Antibody substitutions against a GSKIP domain-containing protein

The target is a GSKIP domain-containing protein from Tricholomatineae (residues unprefixed): MCSSDSPTHFFADELRRALAEQSFGLQTFHITTTENLHAKASATLLEGDEITISLTIRGYSVESNKPTVLSNLDDTVFESVENLLQSVSPKYEMKRHERWVRKLEGLLSVE

The starting antibody Fv (H: heavy, L: light, each chain numbered sequentially): VH: EVQLQQSGPELVQPGASVKISCKTSGYNFTDSDMHWVKQSHGKSLEWIGGIYPKLGLASYKQSFKDKATLTVDKSSSTAYMELNSLTSEDSAVYYCATDKGAYWGQGTLVTVSA VL: DILLTQSPAILSVSPGERVSFSCRASQSVYLSLHWFQQRINGSPRLLIEYADLLASGIPSRFSGSGSGTDFTLTINSVESEDIADYYCQQDDELPHTFGSGTKLEIK

In silico complex, binder last:
Amino acid sequence: MCSSDSPTHFFADELRRALAEQSFGLQTFHITTTENLHAKASATLLEGDEITISLTIRGYSVESNKPTVLSNLDDTVFESVENLLQSVSPKYEMKRHERWVRKLEGLLSVE
Amino acid sequence: EVQLQQSGPELVQPGASVKISCKTSGYNFTDSDMHWVKQSHGKSLEWIGGIYPKLGLASYKQSFKDKATLTVDKSSSTAYMELNSLTSEDSAVYYCATDKGAYWGQGTLVTVSA
Amino acid sequence: DILLTQSPAILSVSPGERVSFSCRASQSVYLSLHWFQQRINGSPRLLIEYADLLASGIPSRFSGSGSGTDFTLTINSVESEDIADYYCQQDDELPHTFGSGTKLEIK
Repeated sequence: MCSSDSPTHFFADELRRALAEQSFGLQTFHITTTENLHAKASATLLEGDEITISLTIRGYSVESNKPTVLSNLDDTVFESVENLLQSVSPKYEMKRHERWVRKLEGLLSVE
Repeated sequence: EVQLQQSGPELVQPGASVKISCKTSGYNFTDSDMHWVKQSHGKSLEWIGGIYPKLGLASYKQSFKDKATLTVDKSSSTAYMELNSLTSEDSAVYYCATDKGAYWGQGTLVTVSA
Repeated sequence: DILLTQSPAILSVSPGERVSFSCRASQSVYLSLHWFQQRINGSPRLLIEYADLLASGIPSRFSGSGSGTDFTLTINSVESEDIADYYCQQDDELPHTFGSGTKLEIK
């Protein structure tokens, strides 16, 4: 019997999956904390800055590791990792836009 | 329980068309794109295209753009693929699958006989 | 189109052995590489999503690793029910593409 449904791994797996989907817009990331109701990951932005991303039942948040992170994000909880990354990484936003245009062209069957 | 139930095998003559259905249950039909995949005997899997069911928008691999037509019927939670102008090269098993291949249909064998 | 090259074409092993399957992409697919099992007369079955996340209901003897262009699927102790064809697939770019597959056999 597989134990993959354990609550202990749910947030870490979800955080890993969410960041893996956005790996085109990151230099690297790895999970740093796996707890029952809380997971954290360290992510290096395309800008080179390192941030800590936290996931709980309330959503995604940034824990600032550097004084250059905007202070207006200290208490912000994002519903998606995409919104979080758009808020902290202009290079992510540019990459996401480029990929969205390519995806839209495919969905509309444009050549 | 998520299920993708495909229509049964087809034996057809060259030049004909077939329409394969993929009826879904166990999830919200518009929550996932539907993908179609070809598997010729003894060969690997080949992505044909995908359809976003909420808007009915389809994307195709270039080689299938003039061969396949993907549609959906949201009221019956059913996806369709029509293959036209069939030749022996179109003989294969065809699958429907949700995003990332989380769920697959059982496959529909299409045989084009001379 | 992103070419996925799987090697070897055939793996022949005894039960209980550890085996590894290789998939190489012609350009980076980041982590958007997924692994499937297909038993004889069966539909493909998702094993691993996003390089290393075990899919629901898949035994823990299966694992995945890699990123970018080089990916590995591992069965740490092969069982007779694992006899199947194994495929990698990328969905980073359209068109989605599959590798040519690796057949796992019992000696």

All structures and binding outcomes here come from prediction, and none has been measured.

Could L:Tyr30→Ile give the binder a tighter hold on the target?

Prediction: No, a looser hold. In CDR-L1, L:Tyr30 rests against target Ser23 and Phe24, whereas the isoleucine variant has no reliable pose. A branched aliphatic group may substitute poorly for a ring beside Phe24. The starting design remains the baseline, which changes only when a variant improves on it.

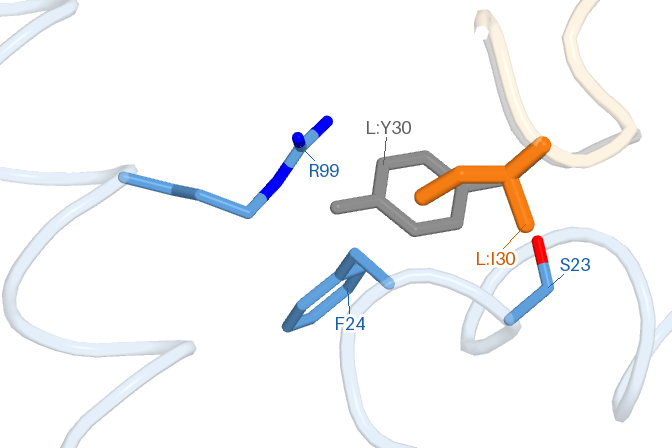
L:Tyr30→Ile, with the old side chain gray, the new one orange, and target Ser23, Phe24 and Arg99 blue. Dashes in these pictures mark polar contacts in a single prediction; the text follows the consensus of the predictions, so the two can differ.

Should I expect L:Tyr50→Asp to leave binding intact, or change it?

Prediction: Change it, much for the worse. This CDR-L2 tyrosine lies against Arg17, Ala20 and Glu21, hydrogen-bonding to Glu21 and, through its backbone, to Arg16. The variant cannot be placed with confidence. Aspartate probably gives up the ring's packing while bringing a like charge near Glu21.

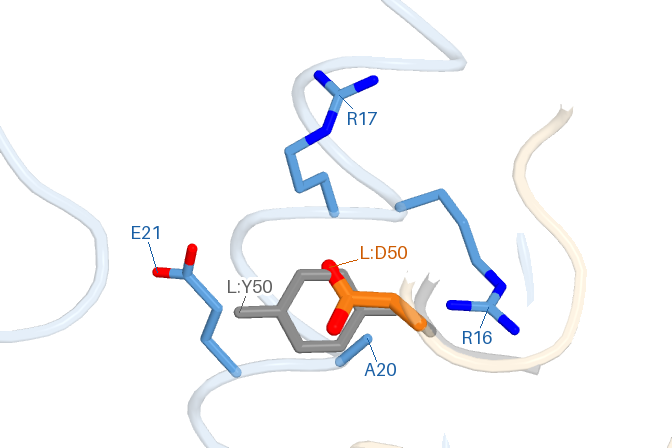
L:Tyr50→Asp laid onto the baseline pose, with target Arg16, Arg17, Ala20 and Glu21.

In which direction does L:Leu31→Tyr push binding?

Prediction: Downward. Tyrosine keeps this CDR-L1 position's packing with Ala20, Ser23 and Phe29 and its backbone hydrogen bond to Ser23. However, L:Tyr50 loses its backbone bond to Arg16, suggesting that the extra bulk disturbs the neighboring loop.

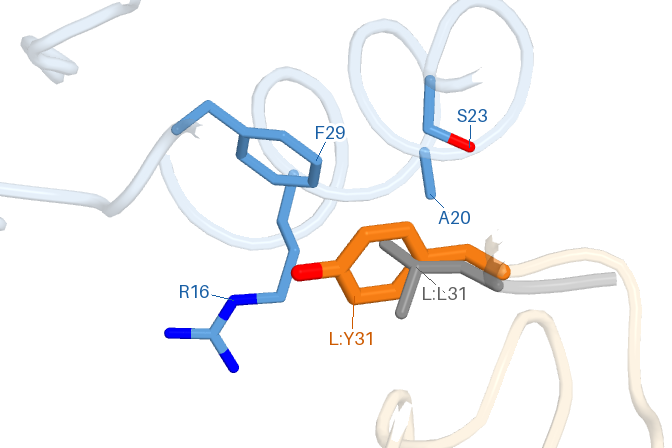
L:Leu31→Tyr among target Arg16, Ala20, Ser23 and Phe29.

True or false: with H:Tyr52→Phe, the binder no longer binds as well as the baseline.

Prediction: False; it binds better. The CDR-H2 tyrosine has no steady target contact, while phenylalanine settles against Leu107. Dropping the hydroxyl plausibly suits that hydrophobic neighbor, though the pose also shifts. This variant becomes the baseline.

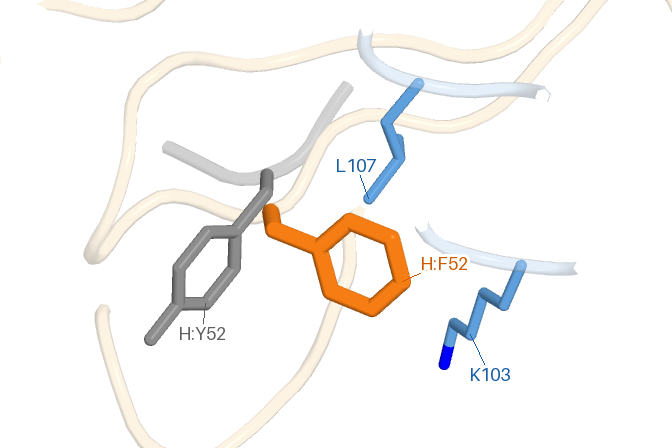
H:Tyr52→Phe beside target Lys103 and Leu107.

Does L:Leu53→Trp cost us anything in binding?

Prediction: Yes, binding weakens. The CDR-L2 leucine sits against Arg16 and Arg17. Tryptophan keeps Arg17 but trades Arg16 for Asp13, so it may be too large to fit along both arginines.

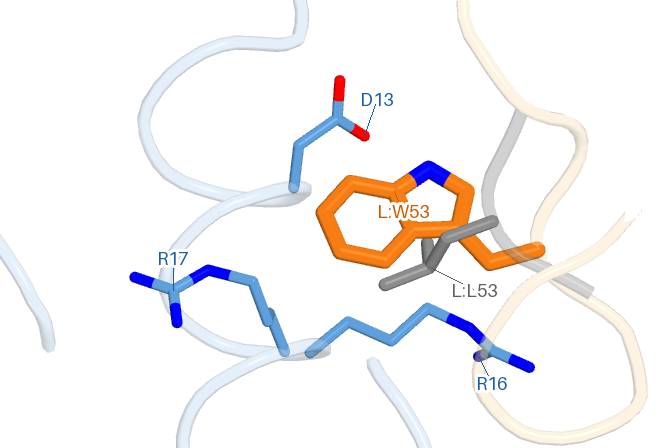
L:Leu53→Trp with target Asp13, Arg16 and Arg17.

Would the L:Asp92→Glu variant bind better or worse than the baseline?

Prediction: Neither; about the same. The salt bridge from CDR-L3 to Arg99 survives, although the backbone hydrogen bond to that residue disappears and the pose moves. Charge seems to matter more here than length. Aspartate stays.

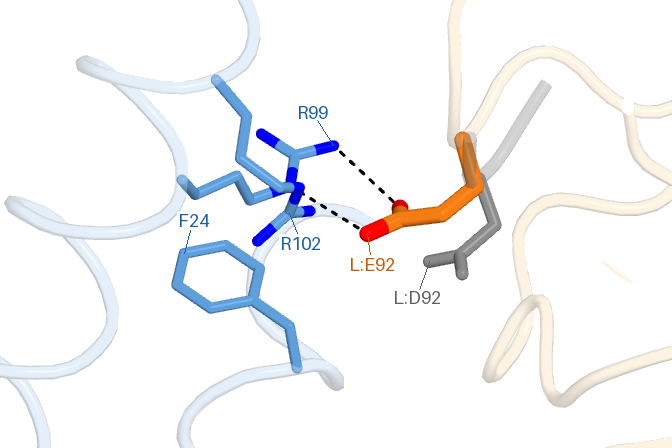
L:Asp92→Glu near target Phe24, Arg99 and Arg102.

Could L:Asp52→Leu tighten the binder's hold?

Prediction: No, a far looser hold. This CDR-L2 aspartate forms a salt bridge with Arg16, and the variant yields no trustworthy pose. Leucine has a similar shape but no charge, which points to the lost ion pair.

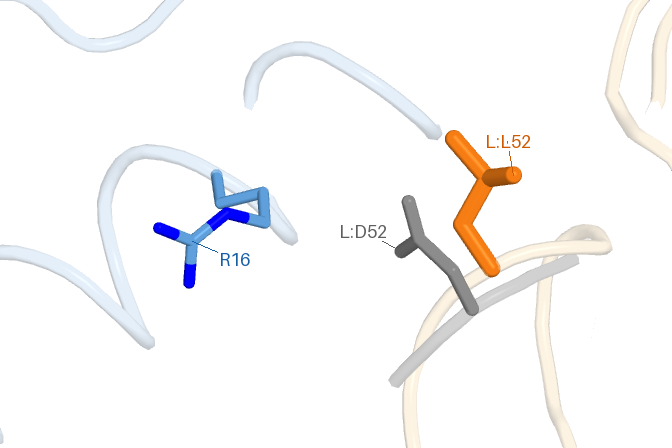
L:Asp52→Leu beside target Arg16.

Should I expect L:Asp52→Pro to preserve binding, or change it?

Prediction: Change it, greatly for the worse. Proline also cannot pair with Arg16, and the pose is again uncertain. It may strain the loop too, but the missing charge is common to both substitutions.

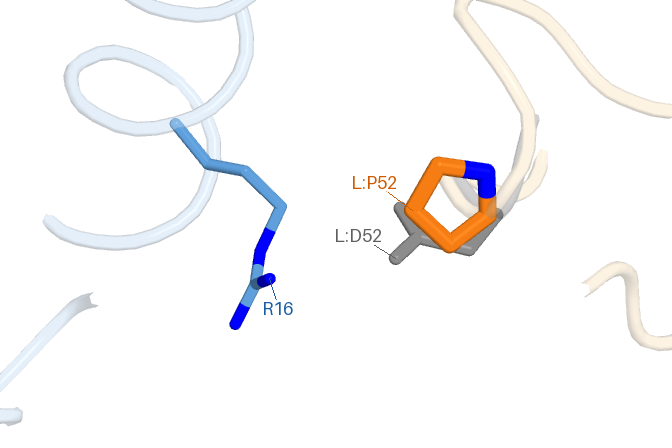
L:Asp52→Pro overlaid on the baseline pose, with target Arg16.

In which direction does H:Pro53→Ile push binding?

Prediction: Upward. Neither residue at this CDR-H2 position touches the target steadily, but nearby H:Leu55 now meets Trp100. The benefit looks indirect: removing proline may let the loop present its leucine to the aromatic ring. The substitution joins the baseline.

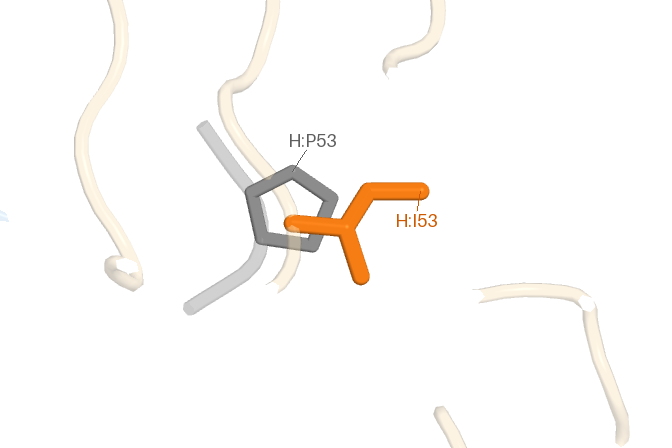
H:Pro53→Ile, with no target residue close enough to draw.

True or false: with L:Ala55→Gln, binding falls below the baseline's.

Prediction: False; it binds about as well. This CDR-L2 position makes no lasting target contact before or after. Elsewhere H:Leu57 picks up packing with Ser109, without evident benefit, and alanine is retained.

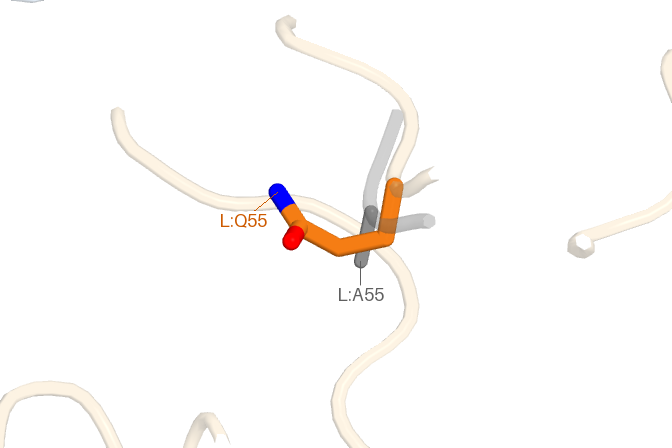
L:Ala55→Gln, with no target residue in drawing range.

Does L:Glu49→Asp cost us any binding?

Prediction: No cost; binding holds. The framework glutamate both leans on Arg17 and forms a salt bridge with it. The shorter aspartate keeps only the bridge, which appears to be enough. With nothing gained, glutamate stays.

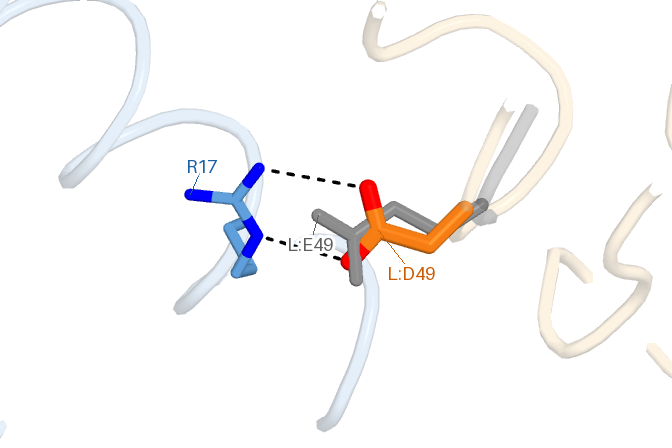
L:Glu49→Asp beside target Arg17.

Would the L:Leu31→Pro variant bind better or worse than the baseline?

Prediction: Far worse. Leucine fits against Ala20, Ser23 and Phe29, with its backbone bonded to Ser23, but no dependable pose emerges for proline. Its shorter reach and constrained backbone, which lacks an amide hydrogen, could undermine both kinds of contact.

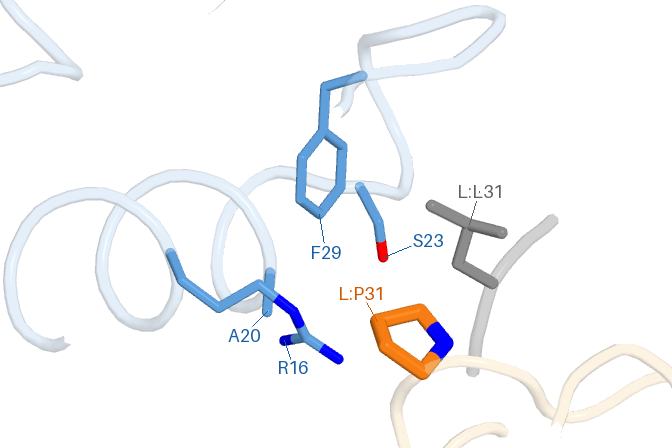
L:Leu31→Pro among target Arg16, Ala20, Ser23 and Phe29.

Could L:Tyr30→Glu give the binder a tighter hold?

Prediction: No, a much looser one. Glutamate still touches Phe24 and adds hydrogen bonds to Ser23 and the Phe24 backbone. Yet the packing against Ser23 goes, as does the backbone bond from L:Leu31 to Ser23. The new polar contacts apparently cannot replace the fit that tyrosine supports.

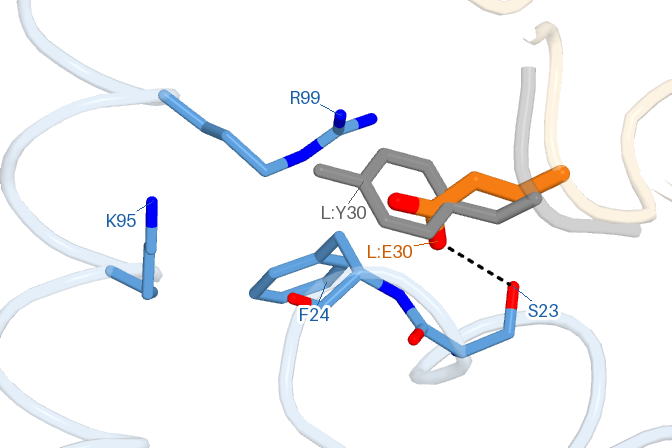
L:Tyr30→Glu with target Ser23, Phe24, Lys95 and Arg99.

Should I expect L:Asp52→Gln to leave binding intact, or change it?

Prediction: Change it, sharply for the worse. Glutamine is polar but neutral, and like leucine and proline it leaves the pose unresolved, suggesting a need for negative charge. In the current baseline, though, aspartate only grazes Arg16, so the contacts do not fully explain so large a loss.

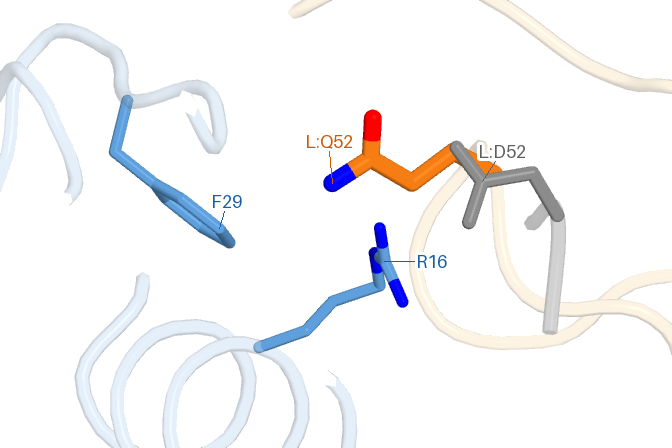
L:Asp52→Gln near target Arg16 and Phe29.

In which direction does L:Tyr30→Trp push binding?

Prediction: Downward. Tryptophan lies against Ser23 and Phe24 just as tyrosine does, so the contacts leave the decline unexplained. Taken with isoleucine and glutamate, it suggests a preference for tyrosine's particular size and hydroxyl.

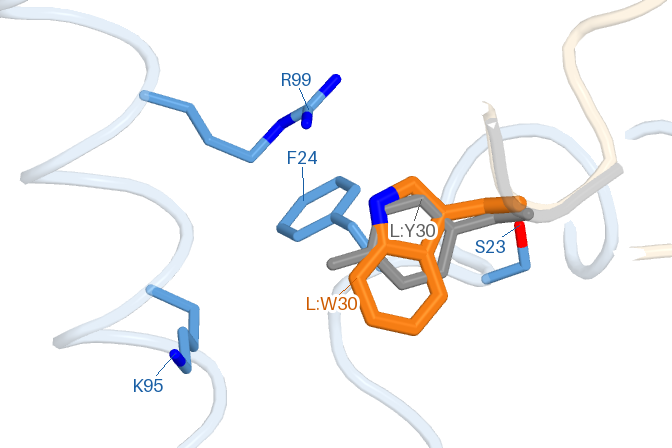
L:Tyr30→Trp with target Ser23, Phe24, Lys95 and Arg99.

True or false: with L:Leu53→Ser, the binder no longer matches the baseline.

Prediction: True, it binds far less well. Where leucine covers Arg16 and Arg17, serine merely brushes Arg16. L:Glu49 loses its packing and salt bridge with Arg17, and H:Leu55 leaves Trp100. A new salt bridge from L:Glu93 to Arg102 does not compensate. Since tryptophan also falls short, a medium-sized hydrophobic group seems best suited to the arginines' aliphatic stems.

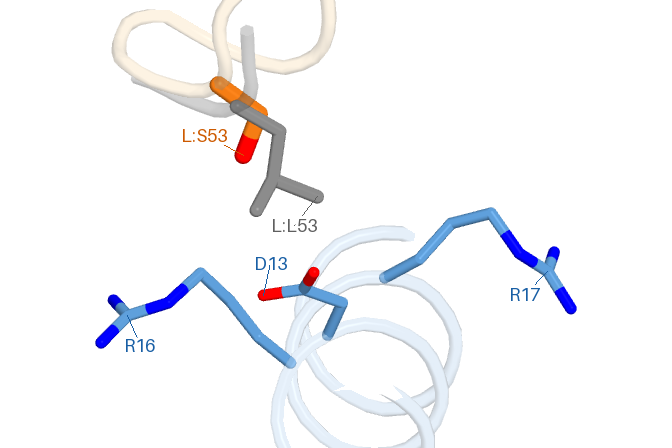
L:Leu53→Ser with target Asp13, Arg16 and Arg17.

Does L:Ser32→His cost us anything in binding?

Prediction: No, it gains binding. The CDR-L1 serine has no persistent target contact. Histidine rests against Glu21 and hydrogen-bonds to the backbone of Ala20 and Glu21, probably because its polar ring spans a gap that serine cannot. The substitution is kept.

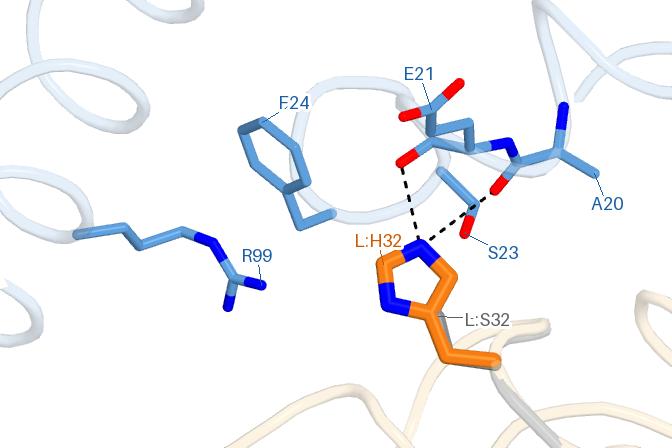
L:Ser32→His with target Ala20, Glu21, Ser23, Phe24 and Arg99.

The best design combines H:Tyr52→Phe, H:Pro53→Ile and L:Ser32→His. It is predicted to bind far better than the starting antibody, with a confidently modelled interface.

Its sequence: VH: EVQLQQSGPELVQPGASVKISCKTSGYNFTDSDMHWVKQSHGKSLEWIGGIFIKLGLASYKQSFKDKATLTVDKSSSTAYMELNSLTSEDSAVYYCATDKGAYWGQGTLVTVSA VL: DILLTQSPAILSVSPGERVSFSCRASQSVYLHLHWFQQRINGSPRLLIEYADLLASGIPSRFSGSGSGTDFTLTINSVESEDIADYYCQQDDELPHTFGSGTKLEIK

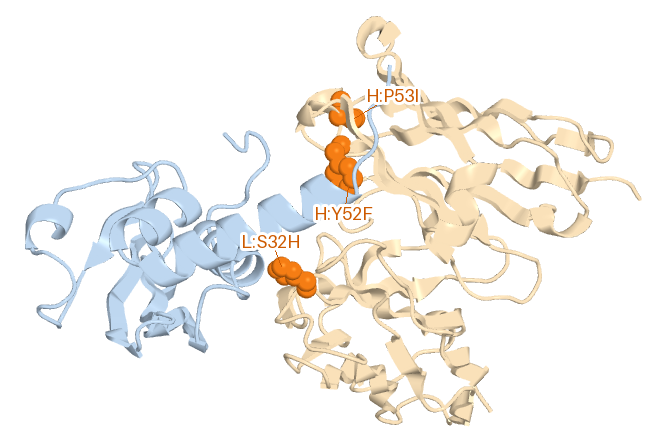
The final complex, with the target pale blue, the binder pale orange and the side chains that differ from the start as orange spheres.

The predictions favor a light chain fitted closely to the target from Arg16 to Phe24. That means tyrosines at L:30 and L:50, medium-sized hydrophobic leucines at L:31 and L:53, and a histidine at L:32 that reaches the target backbone. They also favor acids facing arginines: L:Asp52 with Arg16, L:49 with Arg17 and L:92 with Arg99. At the latter two positions, either aspartate or glutamate serves.

On the heavy chain, they favor a hydrophobic CDR-H2. In the final model H:Phe52 lies against Lys103 and Leu107, H:Leu55 against Trp100, and H:Leu57 along Leu107 to Ser109, while H:Ile53 appears to help indirectly.

They argue against replacing L:Asp52 with a neutral residue, exchanging L:Tyr30 or L:Tyr50 for an acid, putting larger aromatics at L:30, L:31 or L:53, shrinking L:30 or L:53, and introducing proline at L:31 or L:52.